Biochemist: The target is the protein component of bacterial ribonuclease P: MSVSKRIYTSSFLCFASKNKNPVSEYIISISTKVQKSAVKRNRIKRIIREALRQLLPTLPSPVDCRIFVKKDCSGKKTQDVLKELEVLKTV

The starting design is an 87-residue minibinder: SEFFFEDEDFDEKGFDPEKIIKRNSYMMYQEVRERVKMGMTKEEIIDSVLDIMREVLDIFLDEENLEEVLKKIKEYLDSLVDKVMSQ

The predicted pose of the binder on its target:
Amino acid sequence: MSVSKRIYTSSFLCFASKNKNPVSEYIISISTKVQKSAVKRNRIKRIIREALRQLLPTLPSPVDCRIFVKKDCSGKKTQDVLKELEVLKTV
Amino acid sequence: SEFFFEDEDFDEKGFDPEKIIKRNSYMMYQEVRERVKMGMTKEEIIDSVLDIMREVLDIFLDEENLEEVLKKIKEYLDSLVDKVMSQ
């Protein structure tokens, strides 16, 4: 099976591998410890999902990825998050 | 759709150690399997994977809950490493 890759970025800790399923699967996990505001946590999730939507067509194969949000990135733009996650192309 | 997303928000007040272990069990299995292939000892594997799990869970849990969950994860890893090494 595929080898899991552990990825550290400024905002995220990611665990990613090639997926056994024909579609990519992502779990985005965020704690109230990182951001107490539900509105801002929802913004963080939306930014990550939009970045992943743009990234997916560039991946060589479907991935299974756990994304742990380490740091409040609610102030970042989608393109900044996309840059942080570009390493997923190497999975 | 073309892909599957799942979201979770952790509230420190409502943690469940067994659920945390189950959600992370595949990740721990992969980390253990890789380290067995590298030729690490059982003790080295447990310590290394436990350090990873501490880093992950510190994002979500306060210190008291973190230590409780990590104690249970260590027990789980003890059994898991034996299983993987026997394969």
């Amino acid at each position: 099976m595929s080898v899991s890759k552990r990825i550290y970025t400024s905002s995220f800790l990611c665990f990613a591998s090639k997926n056994k399923n024909p579609v990519s699967e992502y779990i985005i996990s965020i704690s109230t410890k990182v951001q107490k505001s539900a509105v801002k946590r929802n913004r963080i999730k939306r930014i990550i999902r939009e970045a992943l939507r743009q990234l997916l067509p560039t991946l060589p194969s479907p991935v299974d990825c756990r994304i742990f949000v380490k740091k409040d990135c609610s102030g970042k733009k989608t393109q900044d998050v996309l840059k942080e996650l570009e390493v997923l192309k190497t999975v | 759709s073309e892909f599957f997303f799942e979201d979770e928000d952790f509230d420190e007040k409502g943690f469940d150690p067994e659920k945390i272990i189950k959600r992370n069990s595949y990740m721990m299995y992969q980390e253990v399997r890789e380290r067995v292939k590298m030729g690490m000892t059982k003790e080295e594997i447990i310590d290394s994977v436990l350090d990873i799990m501490r880093e992950v869970l510190d994002i979500f849990l306060d210190e008291e809950n973190l230590e409780e969950v990590l104690k249970k994860i260590k027990e789980y890893l003890d059994s898991l490493v034996d299983k993987v090494m026997s394969q």

Where do they meet?

Structural biologist: The binder's first strand pairs with the target strand around Tyr26 to Ile30, placing acidic side chains near target Arg41, Lys45 and Arg49. Its helices cover target Phe15 and Phe68. All structures and outcomes here are computed, not measured.

Biochemist: Call the best design so far the template. What does mutating binder aspartate 7 to proline and glutamate 34 to aspartate do to the strength of the complex?

Structural biologist: It is predicted to weaken it. Asp7 lies against target Lys45 and forms a salt bridge with Arg49, while Glu34 touches target Val3. The variant has no reliable pose. Proline may disrupt the strand, but the mutations' effects cannot be separated.

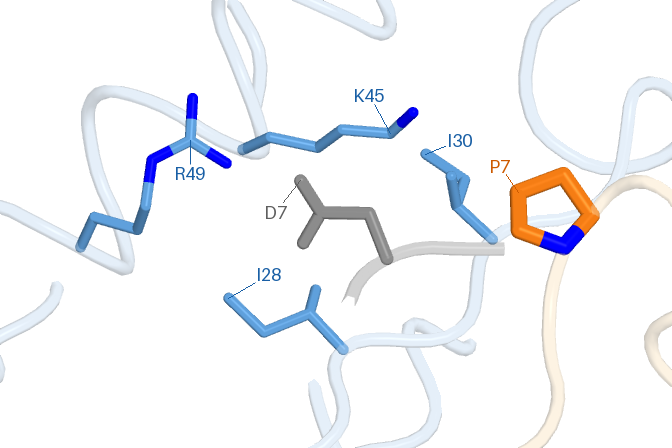
Aspartate 7 to proline, overlaid on the earlier pose near target Lys45 and Arg49, with the old side chain gray, the new orange and target residues blue. The close-ups each come from a single predicted structure, whose polar contacts are dashed; the description keeps to bonds found in a majority of the models.

Biochemist: Does glutamate 6 to lysine leave affinity intact?

Structural biologist: Yes, predicted affinity holds, and the template stays. Glu6 makes backbone hydrogen bonds with target Tyr26 and Ile28, whereas Lys6 has no lasting contact. The contacts don't explain the tie.

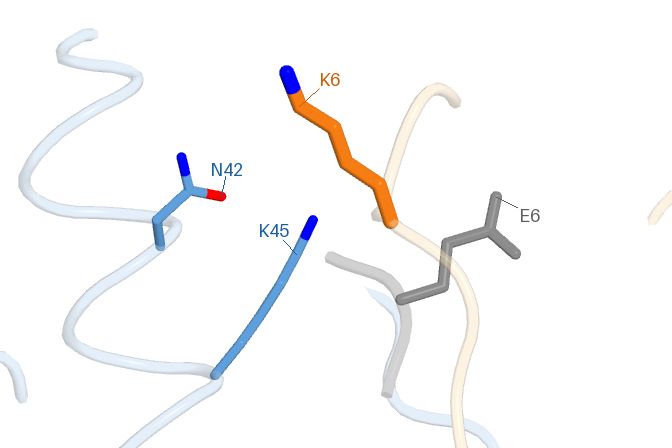
Glutamate 6 to lysine, overlaid on the new pose near target Asn42 and Lys45.

Biochemist: What is expected from arginine 35 to isoleucine with phenylalanine 60 to tryptophan?

Structural biologist: Likely impaired binding. Arg35 sits near the like-charged target Arg6, and Phe60 nestles against target Ser29, Ile30, Ser31 and Phe68. The variant cannot be placed confidently. Perhaps tryptophan's bulk outweighs any relief of repulsion.

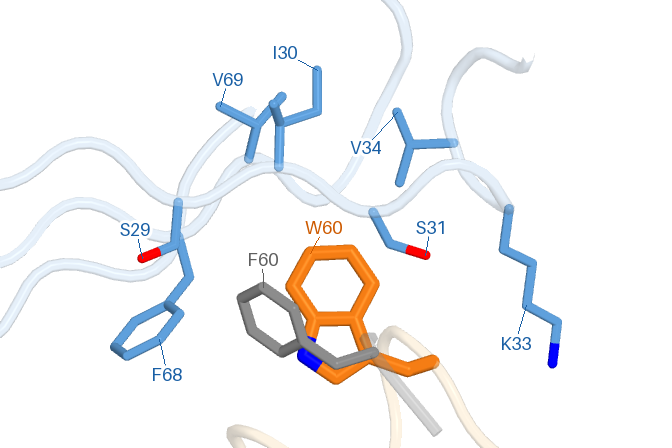
Phenylalanine 60 to tryptophan near target Ser29, Ser31 and Phe68.

Biochemist: Is methionine 27 to phenylalanine worth pursuing?

Structural biologist: Yes, it is predicted to bind better and becomes the template. Both residues contact target Phe15, but a rigid aromatic ring may fit it better. Binder Arg35 and Met38 also gain contact with target Val3, and binder Asp51 forms a salt bridge with target Arg6. Binder Arg23 and Ile52 lose their respective contacts with target Arg66 and Arg6.

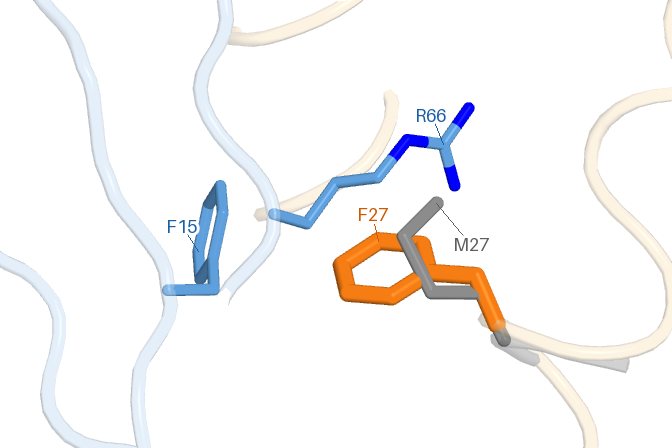
Methionine 27 to phenylalanine, overlaid on the new pose near target Phe15 and Arg66.

Biochemist: Phenylalanine 5 to methionine with glutamine 30 to valine: better, worse or tie?

Structural biologist: A computed tie, so neither is kept. In this template, Phe5 only grazes target Tyr26, and Gln30 target Asp64. Neither replacement holds a contact, so there seems little to lose.

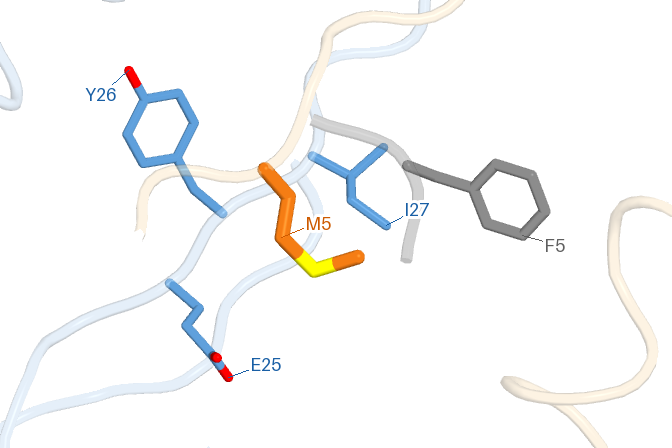
Phenylalanine 5 to methionine, overlaid on the new pose near target Tyr26.

Biochemist: What do glutamate 8 to isoleucine and arginine 33 to lysine do to the complex's strength?

Structural biologist: Nothing notable is predicted, and the template stands. Ile8 keeps the backbone pairing with target Ile28 and gains packing against Ile27, but loses Glu8's bonds to target Ser29 and Ile30. Lys33 lacks Arg33's close approach to positively charged target Lys20. Gains and losses may cancel.

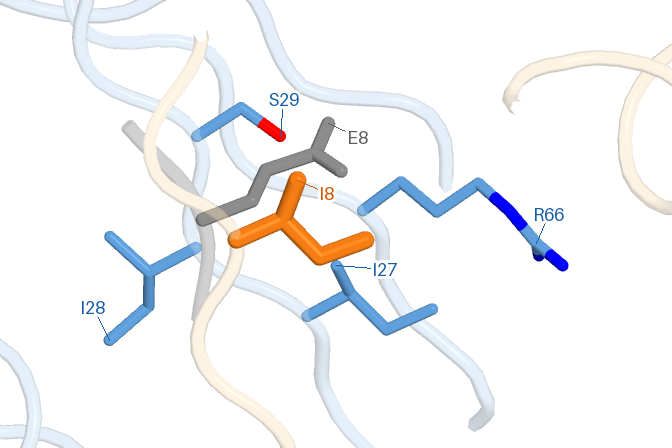
Glutamate 8 to isoleucine near target Ile27, Ile28 and Ser29.

Biochemist: Does affinity survive glutamate 2 to aspartate with lysine 37 to proline?

Structural biologist: No, modelled affinity drops. Position 2 has no stable contact either way, and Pro37 loses only a glancing touch on target Met1. Proline probably distorts the binder's first helix.

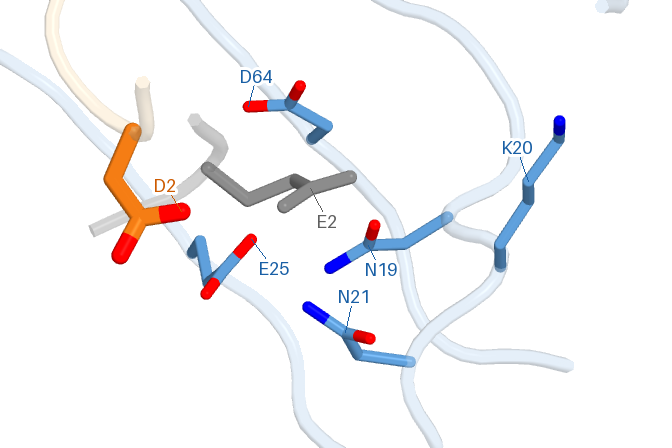
Glutamate 2 to aspartate near target Lys20 and Glu25.

Biochemist: How should glutamate 6 to aspartate compare with the template?

Structural biologist: Likely comparable, so it isn't adopted. Glu6 pairs through its backbone with target Ile28. The pose shifts and Asp6 merely brushes target Ser29, leaving the tie unexplained.

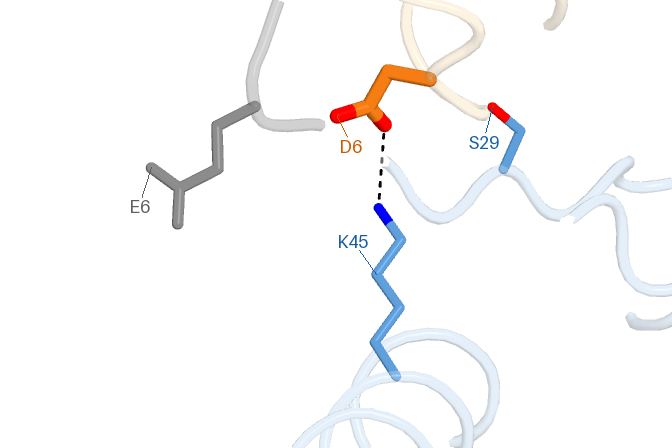
Glutamate 6 to aspartate, overlaid on the new pose near target Ser29 and Lys45.

Biochemist: Is glutamate 6 to arginine with glutamate 34 to tryptophan worth pursuing?

Structural biologist: No, predicted binding is far worse. Glu6 pairs with target Ile28 and Glu34 rests against target Ser2 and Val3, but the variant finds no dependable pose. Since position 6 tolerates lysine, suspicion falls on the bulky tryptophan, though it isn't isolated.

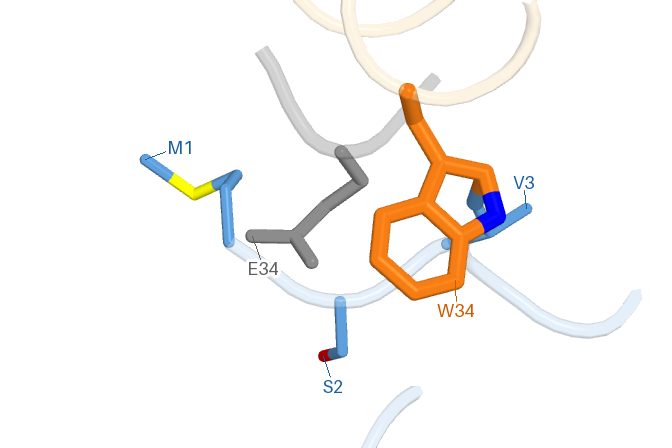
Glutamate 34 to tryptophan near target Met1, Ser2 and Val3.

Biochemist: How would you tag glutamate 55 to arginine with phenylalanine 60 to tyrosine?

Structural biologist: Far worse, by prediction. Glu55 forms a salt bridge with target Arg6 and a hydrogen bond with Tyr8, while Phe60 fits between target Ser31 and Phe68. No convincing pose remains. Arginine could repel Arg6, and tyrosine's hydroxyl could crowd the pocket.

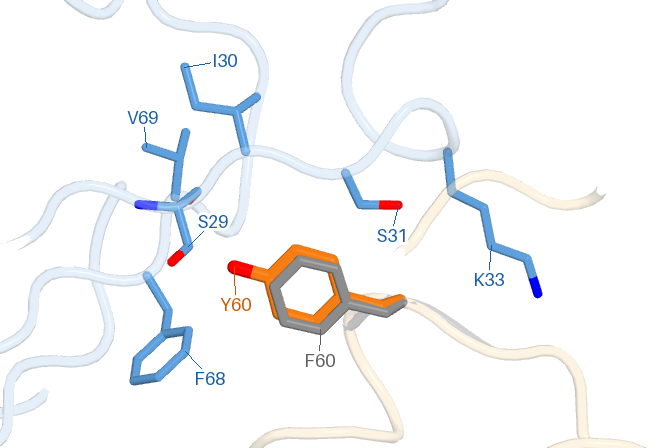
Phenylalanine 60 to tyrosine near target Ser29, Ser31 and Phe68.

Biochemist: What does glutamate 2 to asparagine do to binding strength?

Structural biologist: Nothing notable in the prediction, so the template is unchanged. Neither residue engages the target consistently, which may be why the charge is dispensable.

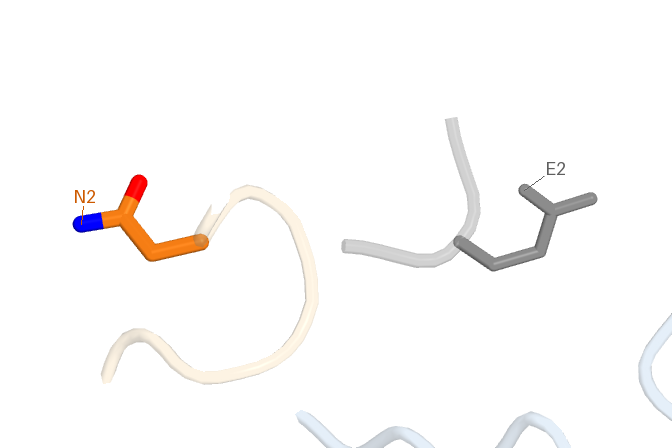
Glutamate 2 to asparagine, overlaid on the new pose, with no target residue close enough to draw.

Biochemist: Does isoleucine 52 to threonine leave affinity intact?

Structural biologist: No, predicted affinity falls. Thr52 still touches target Phe15 and adds a hydrogen bond to target Arg6, but binder Arg35 now approaches that same arginine. The bond apparently cannot repay the repulsion and the smaller nonpolar surface.

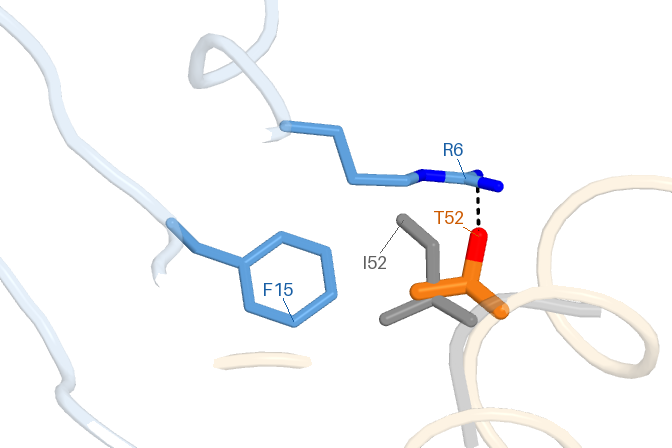
Isoleucine 52 to threonine near target Arg6 and Phe15.

Biochemist: What is the expected outcome of glutamate 8 to isoleucine with phenylalanine 10 to methionine?

Structural biologist: Likely improved binding, and both enter the template. Ile8 trades contacts with target Ser29 for packing against Ile27, this time keeping backbone bonds to both Ile28 and Ile30. Met10 retains the backbone pairing with target Ile30 but loses Ser31 and Thr32. Binder Gln30 gains a hydrogen bond to target Arg66. Isoleucine suits a strand and a nonpolar neighbor, but given its earlier tie, the credit belongs to the pair.

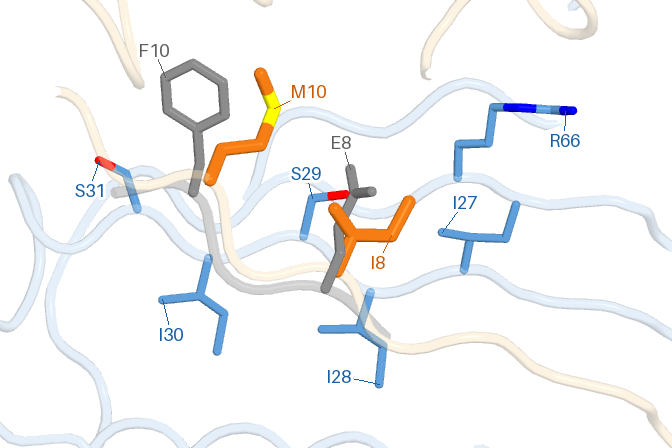
Glutamate 8 to isoleucine and phenylalanine 10 to methionine along target Ile27 to Ser31.

Biochemist: Is aspartate 7 to glutamate with glutamine 30 to isoleucine worth pursuing?

Structural biologist: Yes, it is predicted to bind far better and becomes the template. Glu7 exchanges Asp7's salt bridge to target Arg49 for bridges to Arg41 and Lys45, plausibly helped by its longer reach. Ile30 gives up hydrogen bonds to target Asp64 and Arg66. The strand pairing also slides: binder Glu2 now pairs with target Tyr26, and binder Phe3 reaches target Arg49 and Leu52. Either mutation could drive this.

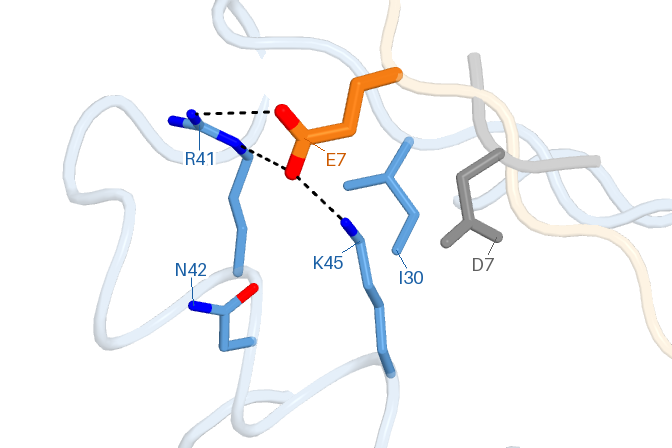
Aspartate 7 to glutamate, overlaid on the new pose near target Arg41 and Lys45.

Biochemist: Phenylalanine 5 to glycine with methionine 38 to leucine: better, worse or tie?

Structural biologist: Worse, as modelled. Phe5 now lies against target Ile28, Lys45, Ile48 and Arg49, whereas glycine only skims target Tyr26. The pose shifts, and binder Glu2 and Phe3 lose their new contacts. Leu38 touches target Val3 as Met38 does, so the missing ring and a floppier strand are the likelier causes.

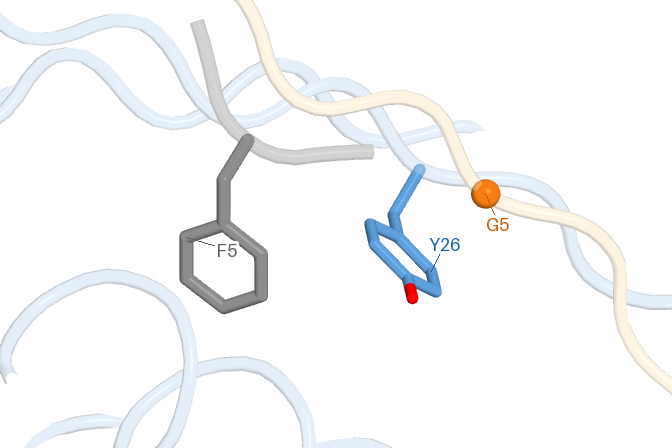
Phenylalanine 5 to glycine, overlaid on the new pose near target Tyr26.

Biochemist: What do aspartate 9 to glutamate and glutamate 12 to methionine do to the complex's strength?

Structural biologist: They are predicted to weaken it greatly. Asp9 touches target Thr32, while Glu9 forms salt bridges with target Arg41 and Lys45. Position 12, previously unengaged, gains a backbone hydrogen bond to Thr32. However, the binder moves: its Glu2 loses target Tyr26, and its Phe3 loses target Tyr26 and Arg49. Attractive local contacts may come at the expense of strand alignment.

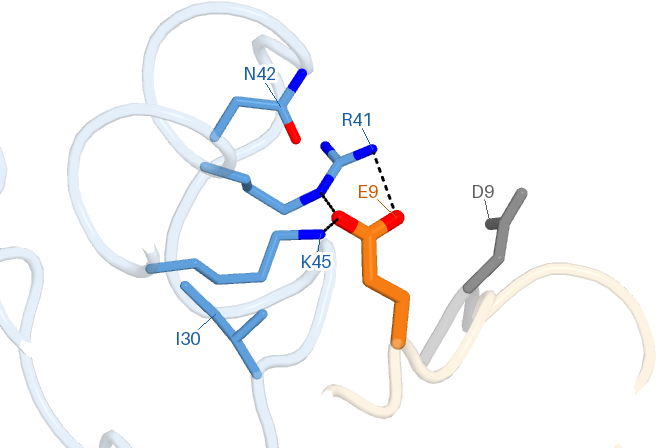
Aspartate 9 to glutamate, overlaid on the new pose near target Arg41 and Lys45.

Biochemist: Which design comes out best?

Structural biologist: The one carrying Glu7, Ile8, Met10, Phe27 and Ile30. Its interface is confidently modelled, and it is predicted to bind far better than the start: SEFFFEEIDMDEKGFDPEKIIKRNSYFMYIEVRERVKMGMTKEEIIDSVLDIMREVLDIFLDEENLEEVLKKIKEYLDSLVDKVMSQ

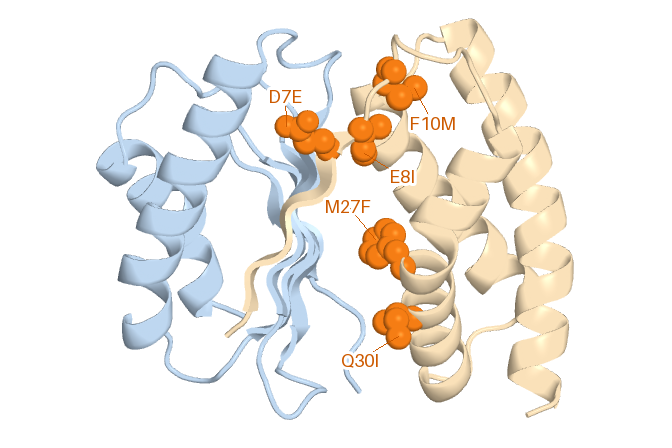
The final complex, with the target pale blue, the binder pale orange and the mutated side chains as orange spheres.

Biochemist: So what does this target want from a binder?

Structural biologist: The predictions favor a strand paired along target Ser24 to Thr32. It carries aromatic rings at binder positions 3 and 5 against the target's strand and helix, glutamate at 7 facing target Arg41 and Lys45, and isoleucine at 8. The gains with those last two come alongside binder Ile30 and Met10, respectively.

On the binder's helices, they favor nonpolar Phe27, Ile52, Val56 and Phe60 over target Phe15 and Phe68, with acids at 51 and 55 facing target Arg6.

They disfavor threonine at 52 and, judging only from paired mutations, proline in the strand or first helix, glycine at 5, larger rings at 60, tryptophan at 34, arginine at 55, and glutamate at 9 with methionine at 12.